User: What surface of the bacterial DUF5615 domain-containing protein does this antibody Fv cover?

Target: MRILADENIDAQLVLELRNLGEDVVFIAELNPGIKDQEVFDIASVEKRILLTSDKDFGEIVFRQKKITEGVILLRLSGLSISNKISKLLTLIKDHKPEIPHSFSVVTKNNIRIRRR

Starting design: VH: QVQLVQSGAEVKKPGSSVKVSCKASGYTFTSYNIHWVRQAPGQGLEWMGEILPSFNVTDYNQRFKGRVTITADESTSTAYMELSSLRSEDTAVYYCARRLSRTQNGFAIWGQGTLVTVSS VL: DIVMTQTPLSLSVTPGQPASISCRSSQSPPPDYLYVDLHWYLQKPGQSPQLLIYEEDNRFSGVPDRFSGSGSGTDFTLKISRVEAEDVGVYYCMQQTNLLYTFGQGTKLEIK

Model: The heavy chain covers acidic D36, D54 and D56 and hydrophobic F40, F57 and I60. The light chain covers basic K55, R75, R112 and R114, along with F103 and V105. Binder residues carry H: or L:, target residues have no prefix, and numbering is sequential along each chain. Every structure and binding outcome here is computed, not measured.

User: What do H:R99W and L:Y33V do in the first round?

Model: H:R99 forms salt bridges with D54 and D56, and L:Y33 has a backbone hydrogen bond to R112. Predicted binding is stronger, so both swaps carry forward. The tryptophan only grazes D56 and the valine keeps the backbone bond, while H:N105 gains a hydrogen bond to R75 and L:E55 gains one to S77. A better fit elsewhere may outweigh the lost bridges, though neither swap can be credited alone.

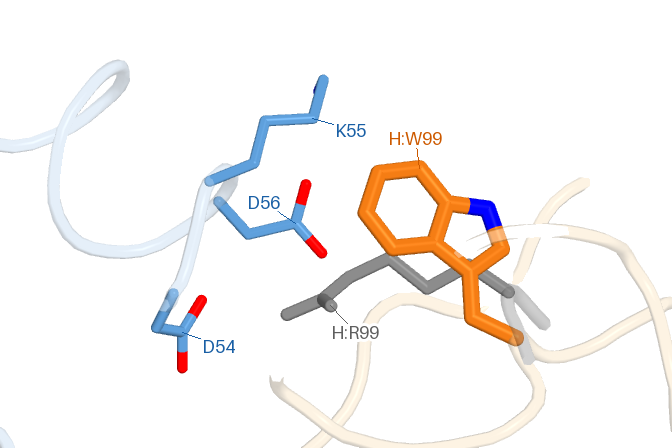
H:R99W near D54, K55 and D56, with the old side chain gray, the new one orange and target residues blue. In every panel, a dashed line is a polar contact in that particular model; the discussion ignores those that don't recur across predictions.

User: How about H:N105E with L:P31W?

Model: H:N105 hydrogen-bonds to R75, and L:P31 brushes R112. Predicted affinity falls sharply against the best design so far. No reliable bound structure emerges, so contacts cannot explain why.

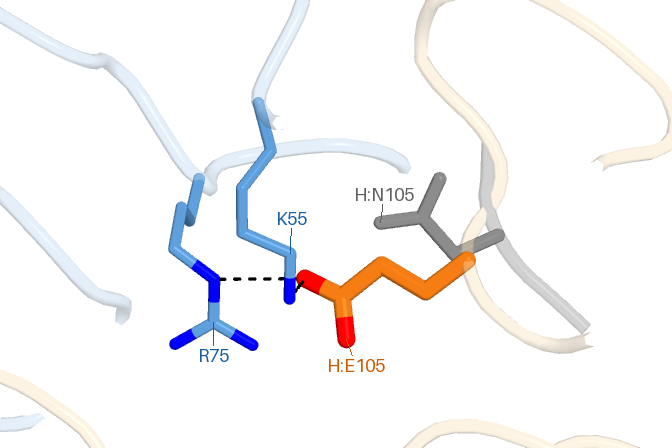
H:N105E beside K55 and R75.

User: And H:N33I, H:N105D and L:N98K?

Model: H:N33 hydrogen-bonds to D56 and H:N105 to R75, while L:N98 hardly reaches E59. Predicted binding is much weaker. The aspartate bridges to K55 and R75 and the lysine rests against E59, but isoleucine cannot hydrogen-bond to D56, and a bridge from L:E56 to K108 disappears. Depriving D56 of a polar partner may be part of the cost.

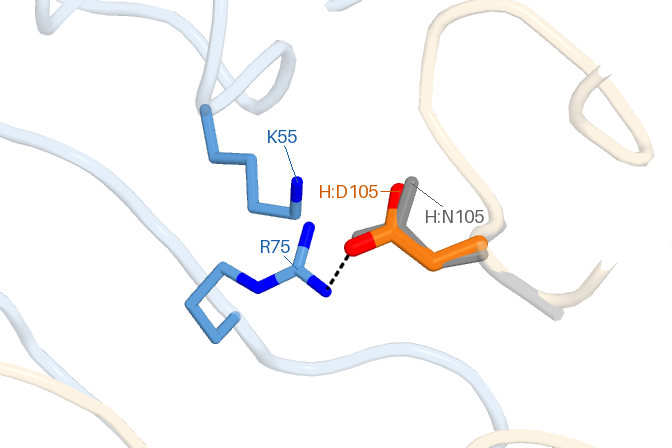
H:N105D with K55 and R75.

User: What comes of H:T103H and L:E55N?

Model: H:T103 sits against N8 and S53, with a backbone bond to S77. L:E55 bridges to R75 and hydrogen-bonds to S77 and K108. The pair is predicted to be very harmful. The binder's placement is uncertain, but histidine may crowd the threonine's site, and asparagine removes a charge suited to R75.

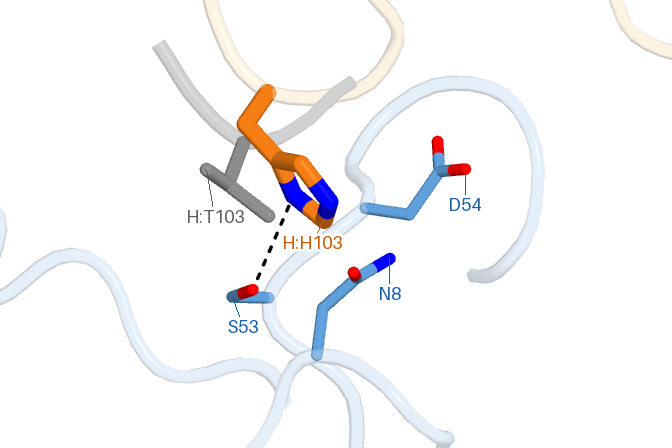
H:T103H among N8, S53 and D54.

User: What about L:Q96E plus L:Y101R?

Model: L:Q96 skims K55 and R75, and L:Y101 hydrogen-bonds to K55. Predicted affinity is far lower. The glutamate bridges to K55 and the arginine to D56, but H:N105 loses its bond to R75, and L:E55 its bonds to S77 and K108. The new pairings may pull the binder away from that network.

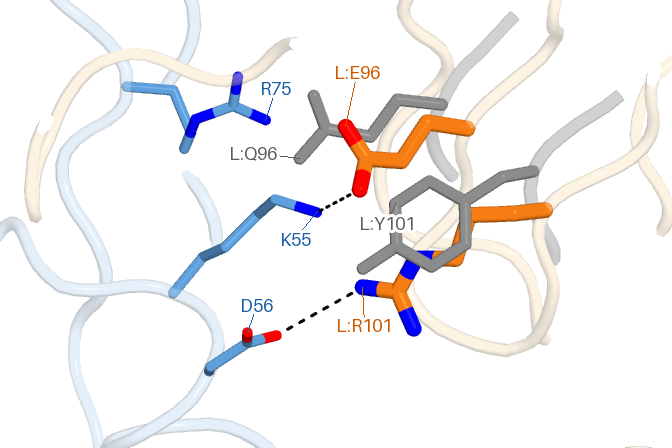
L:Y101R and L:Q96E near K55, D56 and R75.

User: Suppose the swaps are H:L52I and L:L34I?

Model: H:L52 leans on I60, and L:L34 nestles among F103, V105, R112 and R114. Predicted affinity falls steeply. Both isoleucines keep those contacts except the one with R112. Branching nearer the backbone may fit poorly, but so small a contact change hardly explains the size of the drop.

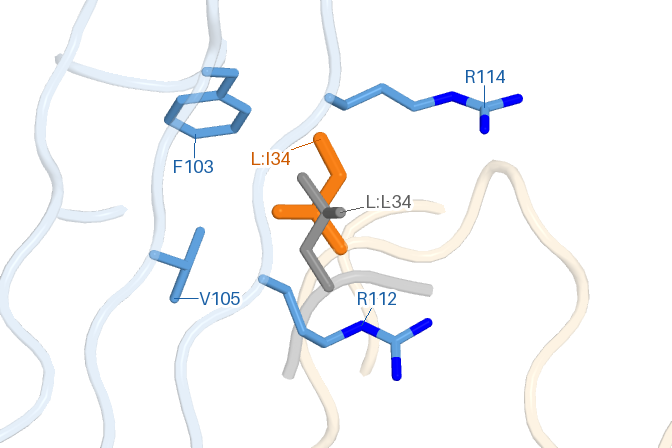
L:L34I against F103, V105, R112 and R114.

User: How do H:N33F, H:R102Y and L:L34V fare?

Model: H:N33 bonds to D56, H:R102 bridges to D36 and D54, and L:L34 covers the patch around F103. Together the swaps make predicted binding far weaker, and no dependable complex results. Aromatic rings probably serve those aspartates less well, and valine may underfill the leucine's site.

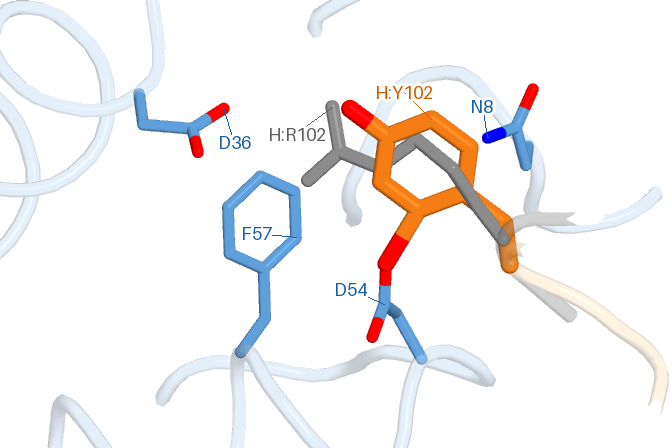
H:R102Y with N8, D36, D54 and F57.

User: And H:R102Y with L:Q96Y instead?

Model: H:R102 pairs with D36 and D54, while L:Q96 lightly contacts K55 and R75. This round is also predicted to be very harmful, with the binding geometry unresolved. Losing the arginine's charge is a suspect shared with the previous round, although neither round isolates it.

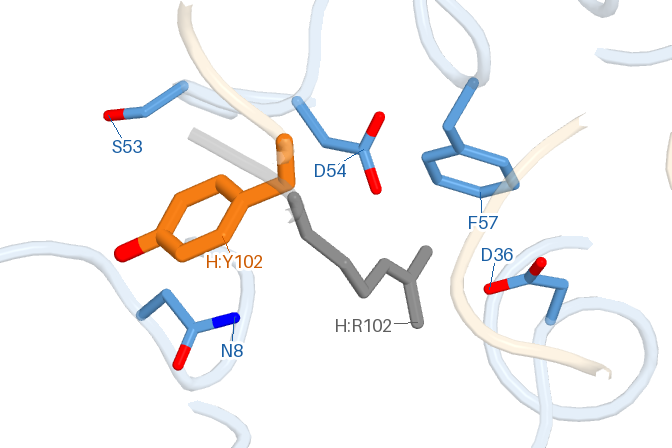
H:R102Y amid N8, D36, S53, D54 and F57.

User: What happens with H:W99R and H:N105S?

Model: H:W99 grazes D56, and H:N105 bonds to R75. Predicted affinity is lower. Arginine regains its bridges to D54 and D56 and serine bonds to K55, but the light chain loses its bonds to S77 and K108. As in the first round, the contacts around R75, S77 and K108 seem to matter more than those bridges.

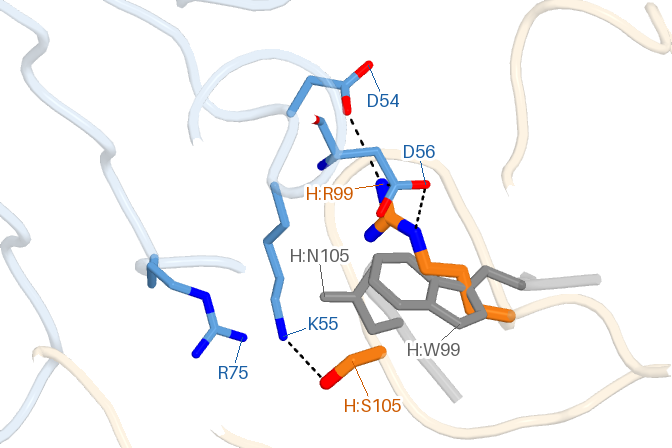
H:W99R and H:N105S near D54, K55, D56 and R75.

User: What if H:N105S comes with L:N98S?

Model: H:N105 has its bond to R75, and L:N98 just reaches E59. Predicted binding is much weaker. There is no trustworthy structure to inspect, though serine may be too short to engage R75.

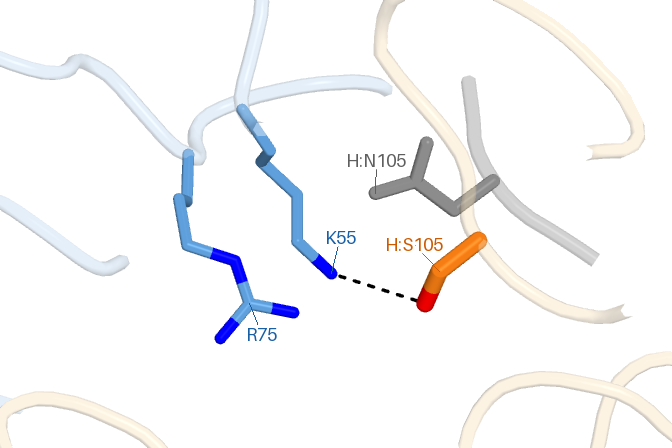
H:N105S beside K55 and R75.

User: How about L:D37E and L:L100S?

Model: L:D37 bridges to R75, while L:L100 has no consistent target contact. Predicted affinity rises, and both swaps join the best design so far. Glutamate keeps the bridge, serine stays off the target, and H:T103 gains a backbone hydrogen bond to R75. The longer acid may position R75 more favorably, though the serine could contribute indirectly.

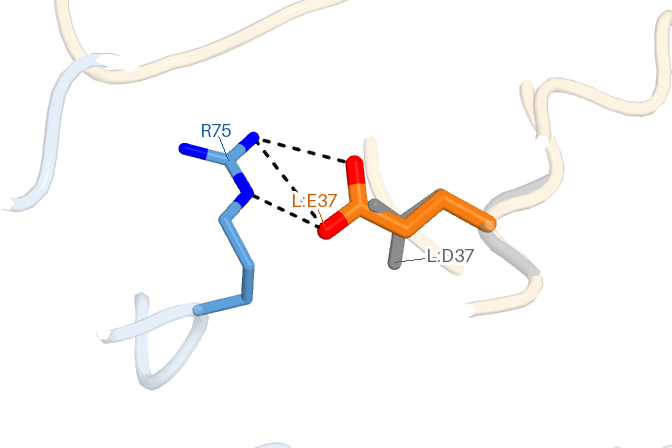
L:D37E next to R75.

User: What do H:R102Y, H:T103W and H:N105Q do together?

Model: In this CDR-H3 stretch, H:R102 bridges to D36 and D54, H:T103 meets N8 and S53, and both H:T103 and H:N105 bond to R75. Predicted affinity is far lower, and the binder cannot be placed with confidence. Added bulk and lost charge plausibly disrupt the loop's fit.

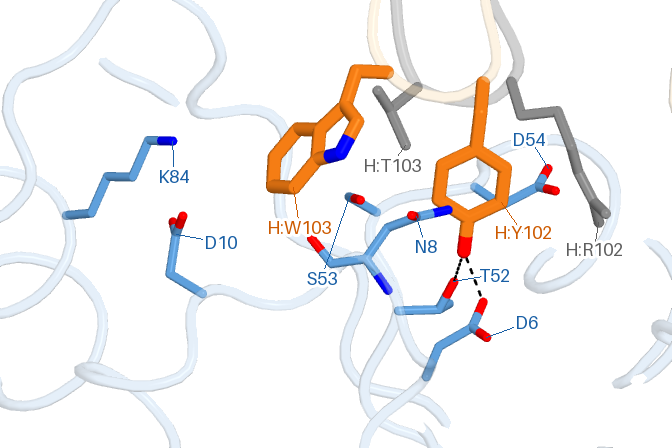
H:R102Y and H:T103W with target residues including N8, S53 and D54.

User: And L:E55R, L:E56D and L:N98T?

Model: In CDR-L2, L:E55 engages R75, S77 and K108, and L:E56 bridges to K108. L:N98 brushes E59. The combination is predicted to be very harmful. Its contacts remain uncertain, but arginine would likely be repelled by this basic patch, and the shorter aspartate may struggle to reach K108.

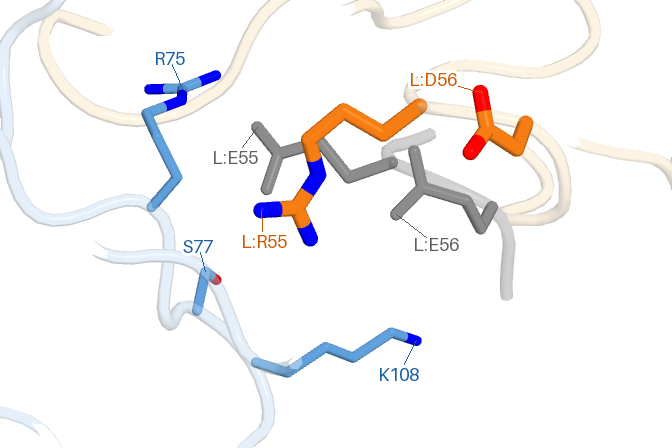
L:E55R and L:E56D near R75, S77 and K108.

User: What about H:L52N, L:P31L and L:D32N?

Model: H:L52 rests on I60, L:P31 skims R112, and L:D32 bridges to R114. Predicted binding is stronger, and all three carry forward. H:N52 still meets I60, L:L31 has no stable contact, and L:N32 only grazes R114. A bridge from H:D59 to R63 appears and may compensate, but the contacts do not reveal which swap helps.

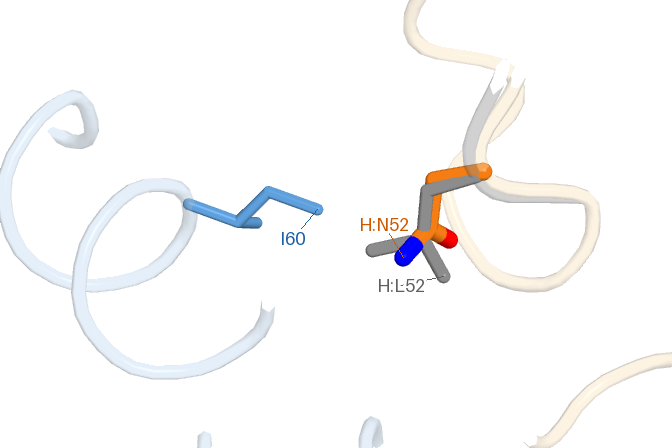
H:L52N against I60.

User: How does a round with L:Y35H and L:E37V go?

Model: L:Y35 lies against K55 and V105 and hydrogen-bonds to E59, while L:E37 bridges to R75. Predicted affinity falls. Histidine keeps the packing without the E59 bond, and valine makes no lasting contact. Either lost polar interaction could be responsible.

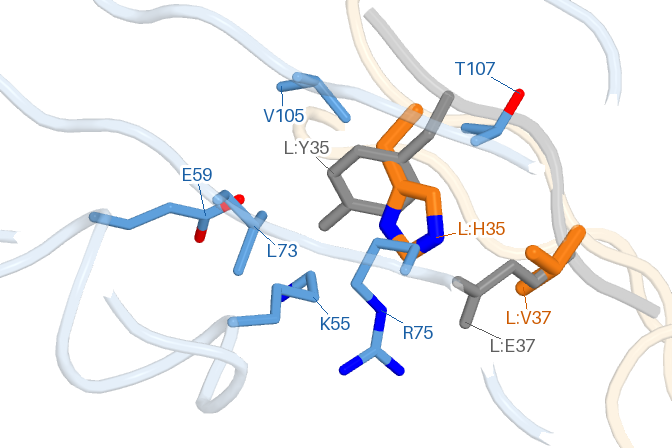
L:Y35H and L:E37V with K55, E59, R75 and V105.

User: And H:D59I with L:Y35M?

Model: H:D59 bridges to R63, and L:Y35 contacts K55, V105 and E59. Predicted affinity is about unchanged, and neither swap is kept. Isoleucine scarcely reaches R63, methionine lies along K55 and R75, and L:N98 picks up a hydrogen bond to E59. These new contacts may offset the lost ones.

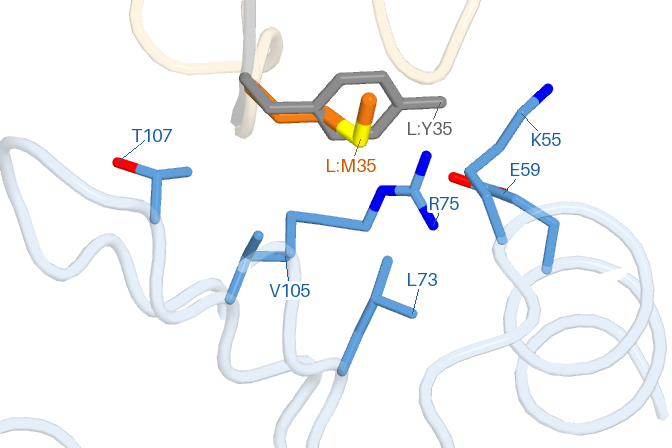
L:Y35M among K55, E59, R75 and V105.

User: Which design is best overall, and what does this target want?

Model: The best combines H:L52N, H:R99W, L:P31L, L:D32N, L:Y33V, L:D37E and L:L100S. Its predicted binding is far stronger than the starting design's, and its interface is modelled with confidence.

Final design: VH: QVQLVQSGAEVKKPGSSVKVSCKASGYTFTSYNIHWVRQAPGQGLEWMGEINPSFNVTDYNQRFKGRVTITADESTSTAYMELSSLRSEDTAVYYCARWLSRTQNGFAIWGQGTLVTVSS VL: DIVMTQTPLSLSVTPGQPASISCRSSQSPPLNVLYVELHWYLQKPGQSPQLLIYEEDNRFSGVPDRFSGSGSGTDFTLKISRVEAEDVGVYYCMQQTNLSYTFGQGTKLEIK

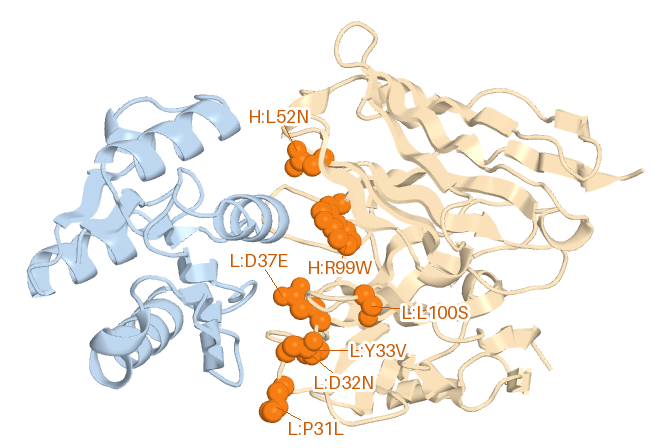
The whole final complex, with the target pale blue, the binder pale orange and side chains that differ from the start as orange spheres.

The predictions favor a polar network around R75, with glutamates at L:E37 and L:E55 and an asparagine at H:N105, plus acids at L:E56 and L:D57 facing K108. On the acidic side, they favor a positive H:R102 for D36 and D54, polar H:N33 and aromatic H:W99 beside D56, and compact H:T103 against N8 and S53. Hydrophobic packing comes from the ring of H:F55 on F40, F57 and I60, and from leucine at L:L34 on F103 and V105. H:D59 and L:Y35 appear more tolerant, at least when changed together.

Because every round combines swaps, these preferences are inferences. The predictions disfavor designs that put aromatics at H:R102 or H:T103, beta-branched residues at L:L34, or a neutral or positive residue at L:E55. They also disfavor adding salt bridges at the expense of the network around R75, S77 and K108.